# Reading a nanobody interface against a Bacteroidales protein

Our target is a conserved domain protein from Bacteroidales, and the sequence shown may be just one domain of it.

Target sequence: MERNDLVLYLDIPEFSEALYASKWHSDIVLPQAGDNIYPESLLSEKVLAMLETVPAGEVWEDLKDDSRTMRRVMEHELFRVTERGFYLRRDGALCCTLTLQRYRVYDAEKRAKTEVPTSY

The site combines a helical face, with hydrophobic patches among charged residues, and a neighbouring surface of strands and loops. Our binder is a nanobody, numbered sequentially along its chain.

Starting nanobody: QVKLQESGGGLVQPGGSLRLSCASSVPISSFKFMGWYRQAPGKQRELVAGISDGGGTYYADSVKGRFTISRDDAKNTVFLQMNSLTTEDTAVYYCNAFTIPGYRFDDYWGQGTQVTVSS

In silico complex, binder last:
Amino acid sequence: MERNDLVLYLDIPEFSEALYASKWHSDIVLPQAGDNIYPESLLSEKVLAMLETVPAGEVWEDLKDDSRTMRRVMEHELFRVTERGFYLRRDGALCCTLTLQRYRVYDAEKRAKTEVPTSY
Amino acid sequence: QVKLQESGGGLVQPGGSLRLSCASSVPISSFKFMGWYRQAPGKQRELVAGISDGGGTYYADSVKGRFTISRDDAKNTVFLQMNSLTTEDTAVYYCNAFTIPGYRFDDYWGQGTQVTVSS
């Protein structure tokens, strides 16, 4: 029985390009929408080296004074999977895209929507 | 056809310097990231330095402060200035570049240039 590897991409909407991850092995649970993950460990060495060149403040407005790189933010902060998509690439590879939002932003937006106004 | 051609390798004494060049057959502005890898006999190939299309740089810990990567978009060339060389830097050095067109990952390799640091 042949095993088909899944090609995983991470999509950070504030960063304009999808990020190639390593091929996904079937013995590891694939993240799904609603999961929270640390995405740095999923990315290839070449992509990680590139992300080490990207200041976090160029990607996320709330981090404009932060000294970290995009790589370090993705290593140290939790990200929520907001959407998961599958498609079959023309060369026959099955691809999965995980759309990610920093959990701090997600949680702050959720709390703001559920708070009762105090202006009575 | 994307082609990368390394040059500038050779024999140098410890403490010496070399400058490697990687010439591209296409504009280097088309690459998301370009880098130098090295492979010594019996060892795995390792990334030593890289430069992004925005000009940001990456260095492995083993070469920080001694190696400098740079780019000249008008010449379609990336350079690696290697100073304070030791015998541990002896390896074949490879140029690599990649693009991420849509949901694809295309990378390209040069054929390598030998660097030998020896008394």
């Amino acid at each position: 029985m042949e095993r088909n590897d899944l090609v995983l991409y991470l999509d950070i909407p504030e960063f304009s390009e999808a990020l190639y991850a390593s091929k996904w092995h079937s013995d590891i649970v694939l993240p799904q929408a609603g999961d929270n993950i640390y995405p740095e460990s999923l990315l290839s060495e070449k992509v990680l080296a590139m992300l080490e060149t990207v200041p976090a403040g160029e990607v996320w407005e709330d981090l404009k004074d932060d000294s970290r790189t995009m790589r370090r933010v993705m290593e140290h902060e939790l990200f929520r999977v907001t959407e998961r998509g599958f498609y079959l690439r023309r060369d026959g590879a099955l691809c999965c895209t995980l759309t990610l939002q920093r959990y701090r932003v997600y949680d702050a937006e959720k709390r703001a929507k559920t708070e009762v106004p105090t202006s009575y | 056809q994307v082609k990368l051609q390394e040059s500038g390798g050779g024999l140098v004494q410890p403490g010496g310097s070399l400058r490697l060049s990687c010439a591209s057959s296409v504009p280097i502005s088309s690459f998301k990231f370009m880098g130098w890898y090295r492979q010594a006999p019996g060892k795995q190939r390792e990334l030593v330095a890289g430069i992004s299309d925005g000009g940001g740089t990456y260095y492995a810990d083993s070469v920080k402060g001694r190696f400098t990567i740079s780019r000249d978009d008008a010449k379609n060339t990336v350079f690696l200035q290697m100073n304070s060389l030791t015998t541990e830097d002896t390896a074949v050095y490879y140029c690599n570049a990649f693009t991420i067109p849509g949901y694809r990952f295309d990378d390209y390799w040069g054929q390598g240039t030998q660097v030998t640091v020896s008394s």

At the start, binder F33, Y37, Y58 and F98 cover the helical face around target K46, A49, M50 and E52. Binder Y103 reaches the strands at target Y9, Y87 and R89, while F105 lies between target Y20 and K46. Salt bridges join binder K32 to target E17 and binder D107 to target K46.

Everything we say about binding comes from computed assessments of predicted structures, with nothing measured. Each trial is compared with the parent, the best design up to that point.

## Trial 1: F33H, F98W, D107L

With F33H, F98W and D107L, predicted binding is greatly reduced. In the parent, binder F33 and F98 share target M50, while F98 and D107 both meet target K46. The variant cannot be placed reliably, so its contacts are unknown. Leucine cannot keep the salt bridge, but altering the aromatics could matter just as much.

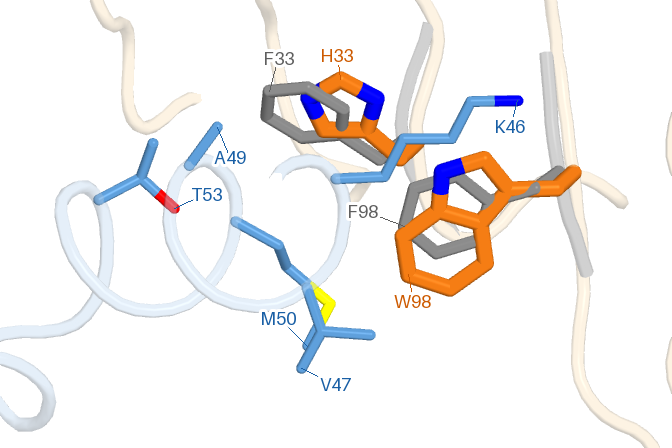
F98W and F33H, laid onto the parent's pose, near target K46, A49 and M50, with old side chains gray, new ones orange and target residues blue. Only one of the repeated predictions is pictured each time, with dashes for its possible hydrogen bonds; some don't hold up in repeat predictions, and the text doesn't count them.

## Trial 2: Y58W, F105W

We enlarge two aromatics with Y58W and F105W, and the modelled interface deteriorates. In CDR2, W58 keeps the tyrosine's contacts with target A49 and E52. In CDR3, W105 gives up target Y20 and K46 for V47. That shift suggests the larger ring fits poorly at 105, though the replacements are not separated.

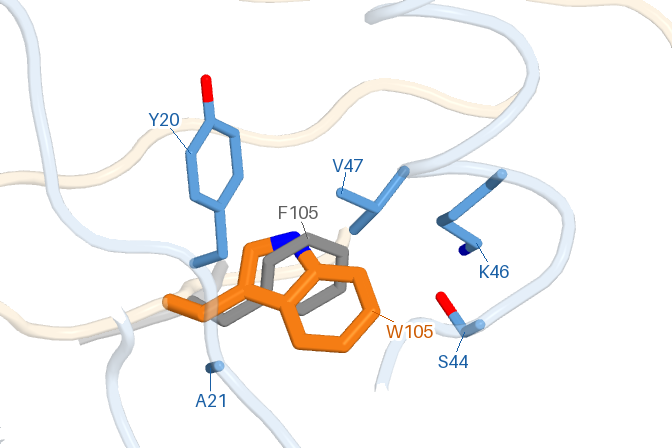
F105W beside target Y20, K46 and V47.

## Trial 3: F33L, Y103K

Combining F33L and Y103K is predicted to be strongly deleterious. No dependable binding arrangement emerges. Leucine removes the flat ring facing target A49 and M50. Lysine replaces the ring resting against target Y9, A18 and Y87 with a flexible, charged chain, so either patch may suffer.

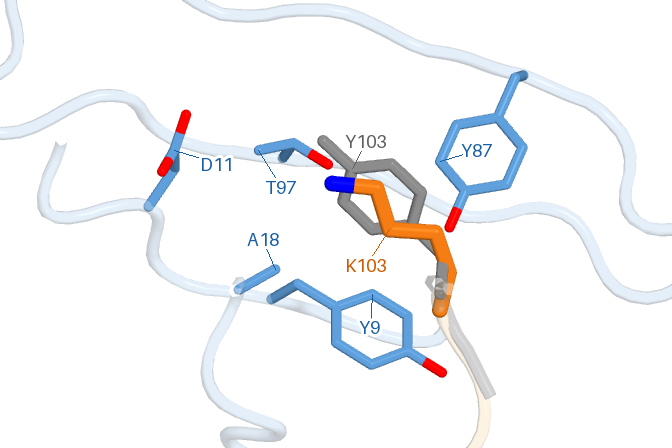
Y103K among target Y9, D11, A18 and Y87.

## Trial 4: F33W, Y103F

F33W and Y103F keep both positions aromatic, and predicted affinity decreases sharply. The model is unsure where this variant sits. Tryptophan may be too bulky against target A49 and M50, while phenylalanine removes the hydroxyl from the binder ring beside target Y9 and Y87.

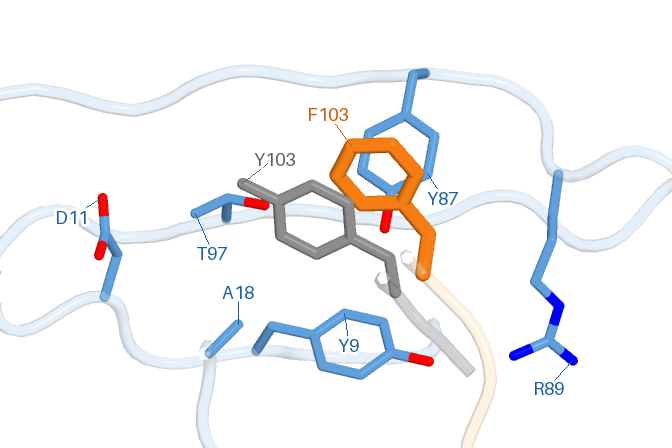
Y103F with target Y9, D11, Y87 and R89.

## Trial 5: S52R, T57L, F105W

Next come S52R, T57L and F105W, and predicted binding is reduced. Binder S52 only grazes target T53, whereas R52 hydrogen-bonds to it and reaches M50 and V54. L57 stays marginal, like the threonine. W105 keeps target Y20 but again exchanges K46 for V47, a loss that may outweigh the arginine's new contacts.

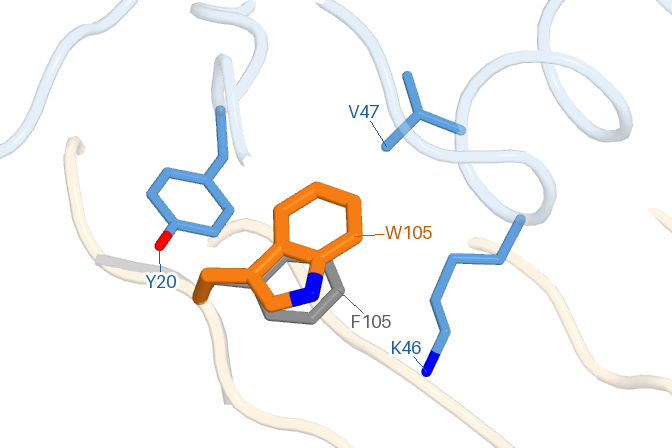
F105W next to target Y20, K46 and V47.

## Trial 6: Y58F, D107G

For Y58F with D107G, the modelled interface deteriorates severely. We get no trustworthy placement. Phenylalanine retains a ring that could face target A49 and E52, but glycine removes the binder's charged partner for target K46. The missing salt bridge is the more plausible cause, though it is not isolated.

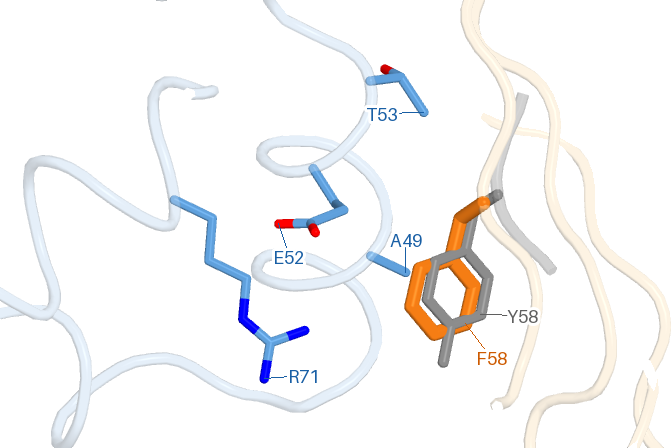
Y58F near target A49, E52 and R71.

## Trial 7: F33Y, S52T, G54S

Three small additions, F33Y, S52T and G54S, are predicted to be highly deleterious. The variant's position is uncertain. In the parent, binder S52 skims target T53 and G54 has no lasting contact. Suspicion falls on the added hydroxyl at 33, beside nonpolar target A49 and M50, although the CDR2 replacements could reshape their loop.

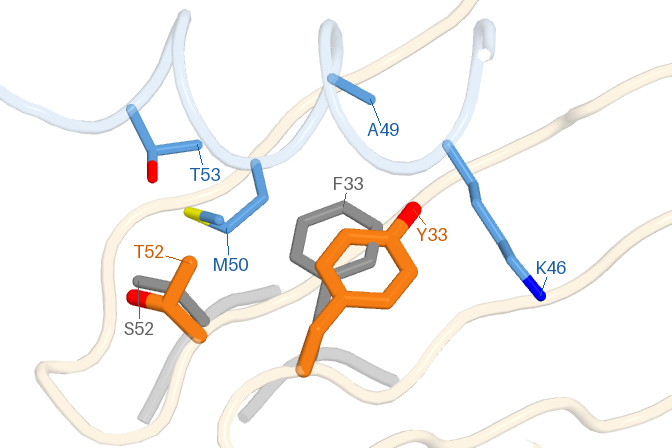
F33Y and S52T facing target A49, M50 and T53.

## Trial 8: F33H, Y103R, F105Y

With F33H, Y103R and F105Y, predicted affinity decreases steeply. Three binder rings that meet target M50, Y87 and Y20, respectively, give way to more polar side chains. Burying polar groups without partners is costly, but with no credible model of the complex, we cannot locate the problem.

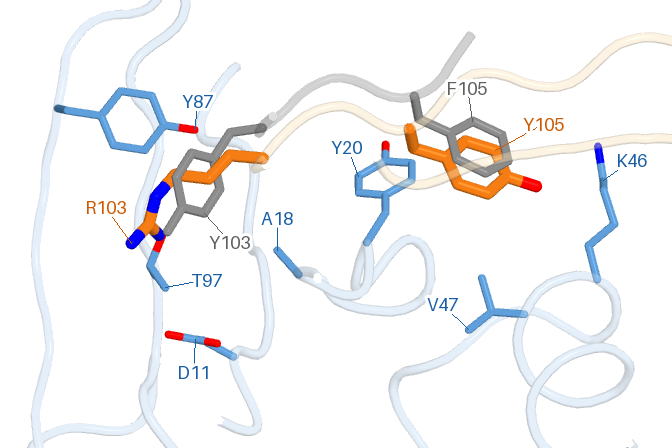
Y103R and F105Y near target D11, Y20, K46 and Y87.

## Trial 9: Y103F, R104N

We pair Y103F with R104N, and predicted binding is essentially unchanged. Binder F103 retains the contacts with target Y9, A18 and Y87 and the backbone hydrogen bond to Y9, but loses the one to R89. N104 hydrogen-bonds to target R89, which R104 only brushed, and may compensate.

The parent stays. Since Y103F is tolerated here, F33W becomes the likelier cause in trial 4.

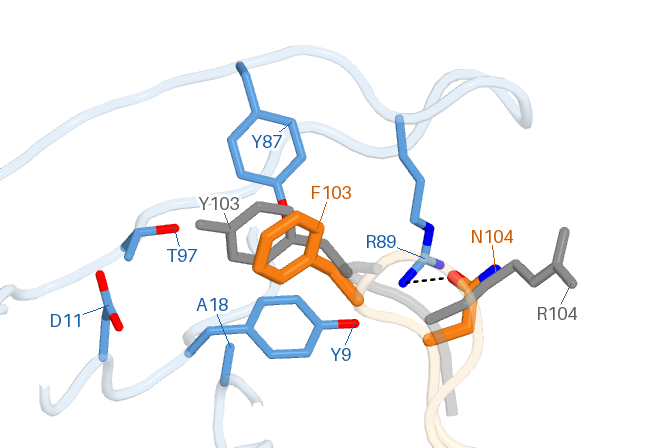
Y103F and R104N beside target Y9, Y87 and R89.

## Trial 10: K32R, D53N, Y58W

When we introduce K32R, D53N and Y58W, the modelled interface improves. In CDR1, R32 preserves the salt bridge to target E17 and the contact with M50. W58 still covers target A49 and E52, and binder position 53 stays out of steady contact. Elsewhere, binder N96 gains a hydrogen bond to target K46, and I100 meets target A18.

The edited positions' contacts do not explain the gain, so a subtle repositioning may be involved. All three replacements are carried into the new parent.

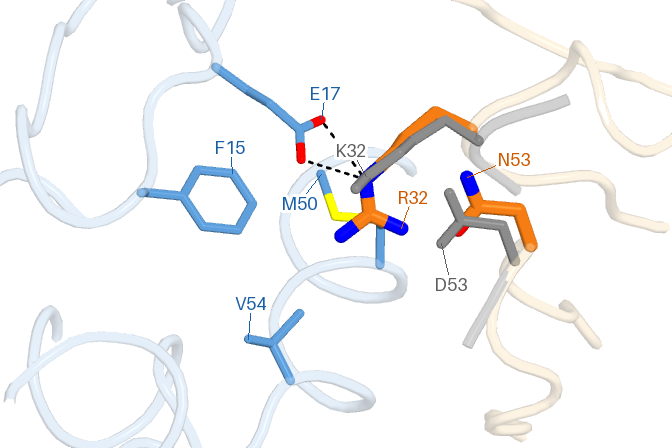
K32R and D53N near target F15, E17 and M50.

## Trial 11: F33V, I100T, F105W

F33V, I100T and F105W together leave predicted binding greatly reduced. The complex is too uncertain to read. Valine offers less surface to target A49 and M50, threonine brings polarity beside target A18, and tryptophan adds bulk where binder F105 now meets target Y20, K46 and V47. Any of these could contribute.

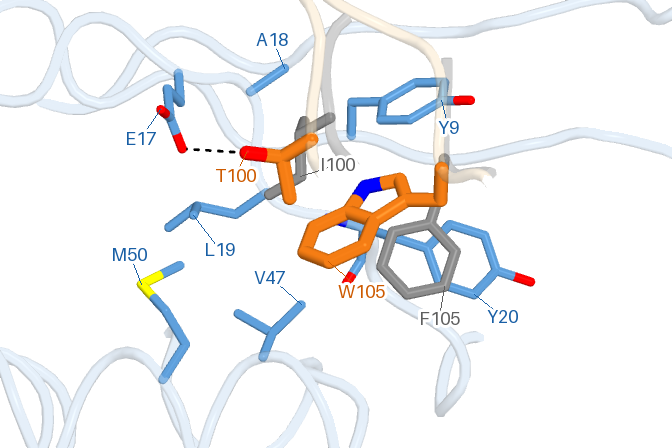
F105W and I100T around target A18, Y20 and V47.

## Trial 12: G56S, G102R

Two glycines are replaced in G56S and G102R, and predicted affinity decreases. Binder S56 makes firmer contact with target T53, but R102 loses the glycine's light touch on A18. The N96 hydrogen bond to target K46 and the I100 contact with target A18 also disappear. Perhaps one of these loops depends on glycine's backbone freedom.

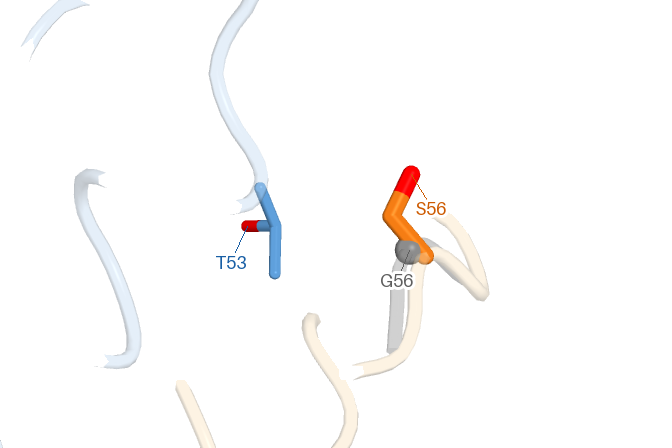
G56S beside target T53.

## Trial 13: F33L, R104V, F105Y

The combination F33L, R104V and F105Y is predicted to be severely deleterious. The nanobody finds no well-defined seat. Binder R104 only skims target Y9 in the parent, so the likelier causes are the lost ring over target M50 or the added hydroxyl near target Y20 and V47.

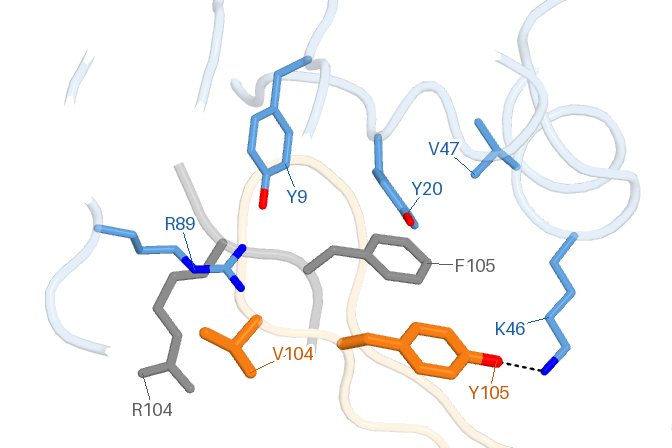
F105Y and R104V near target Y9, Y20, K46 and R89.

## Trial 14: F33M, N96D, F105V

With F33M, N96D and F105V, the modelled interface deteriorates greatly. Binder M33 keeps target A49 and M50, and D96 turns the hydrogen bond to target K46 into a salt bridge. However, V105 reaches only target Y20, losing K46 and V47. Binder F98 also leaves target M50, and I100 leaves A18. The added charge pair apparently cannot offset the thinner hydrophobic contact.

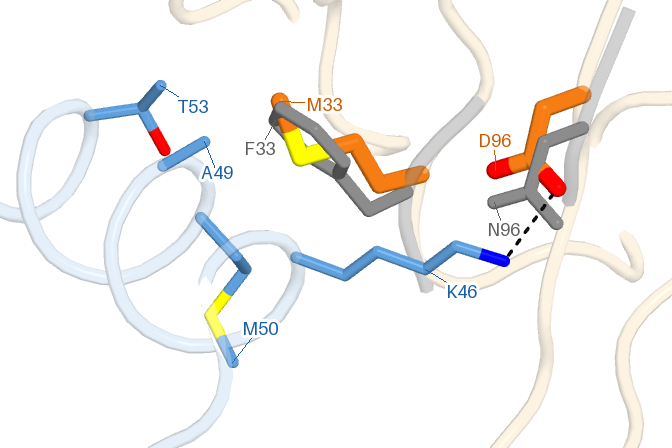
F33M and N96D facing target K46, A49 and M50.

## Trial 15: P101R, R104Y

In CDR3 we make P101R and R104Y, and predicted affinity increases substantially. Binder Y104 rests against target R89, whereas R104 only grazed Y9. Neighbouring Y103 gains contact with target Y9 and D11 and recovers its backbone hydrogen bond to R89, although I100 loses target A18.

A ring plausibly suits target R89 better than another positive charge does. R101, like the proline, makes no steady contact, but it may let the loop settle differently, so credit belongs to the pair. Both replacements enter the new parent.

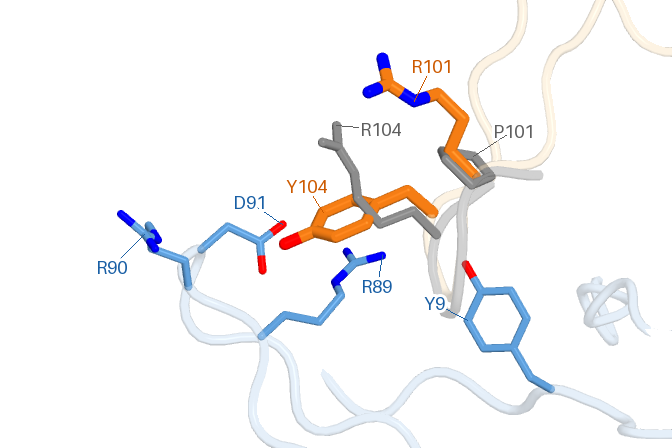
R104Y and P101R near target Y9, R89, R90 and D91.

## Trial 16: F33Y, S52G, T57S

After F33Y, S52G and T57S, predicted binding is sharply reduced. Binder Y33 keeps target A49 and M50 and adds T53, while G52 and S57 remain peripheral. Binder Y104 gains a hydrogen bond to the backbone of target R90. However, Y103 loses its hydrogen bond and other contact with target D11, and F105 loses its backbone hydrogen bond to target Y9. These distant losses suggest that the whole binder shifts.

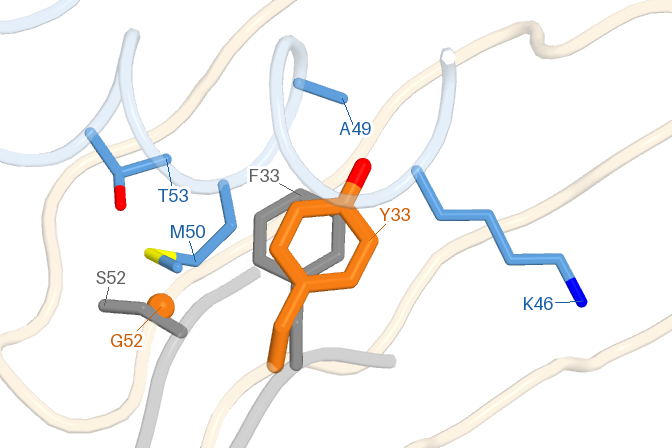
F33Y and S52G beside target A49, M50 and T53.

## Trial 17: S52L, G102I, D107W

S52L, G102I and D107W all add hydrophobic bulk, and the result is predicted to be strongly deleterious. No reliable docking geometry is found. Tryptophan cannot form the salt bridge to target K46, and the other replacements may crowd spots where small binder residues just reach target T53 and A18.

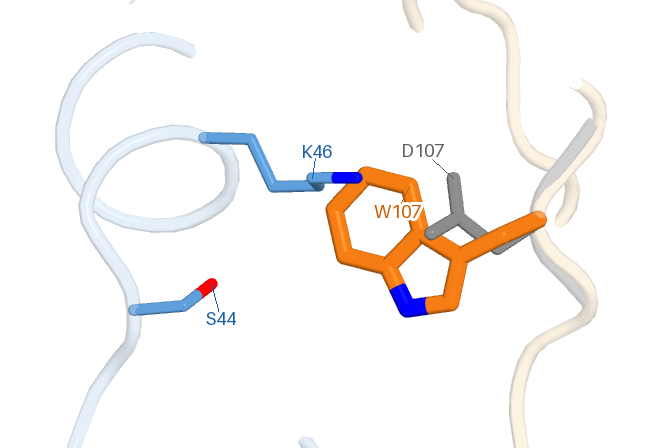
D107W, laid onto the parent's pose, near target S44 and K46.

## What this target wants from a binder

The best design is the one from trial 15, carrying K32R, D53N, Y58W, P101R and R104Y. Its predicted binding is greatly improved over the start, and its interface is modelled with confidence.

Final nanobody: QVKLQESGGGLVQPGGSLRLSCASSVPISSFRFMGWYRQAPGKQRELVAGISNGGGTWYADSVKGRFTISRDDAKNTVFLQMNSLTTEDTAVYYCNAFTIRGYYFDDYWGQGTQVTVSS

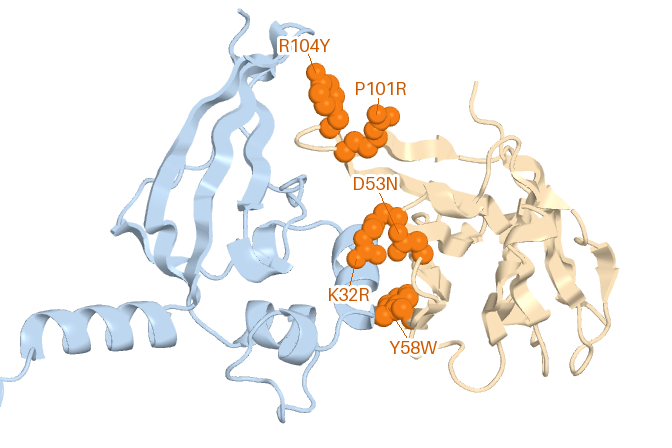
The final complex, with the target pale blue, the binder pale orange and the side chains that differ from the start as orange spheres.

On the helical face, the predictions favor phenylalanine at binder positions 33, 98 and 105, covering target Y20, K46, V47, A49 and M50, with an aromatic at 58 over target A49 and E52. They also favor keeping complementary polar partners: binder R32 for target E17, and D107 and N96 for target K46.

On the strands, they favor a ring at binder 103, where tyrosine can also hydrogen-bond to target D11, and tyrosine at 104 against target R89, tested together with R101. CDR3 backbone hydrogen bonds to target Y9 and R89 complete this patch.

The predictions argue against replacing binder F33, resizing F105 or adding a hydroxyl to it, removing the charge at 107, putting a basic residue at 103, and enlarging G102. Each warning rests on combined replacements, so individual effects remain inferred. Throughout, the models favor preserving the fit across both patches over gaining an extra contact at the edge.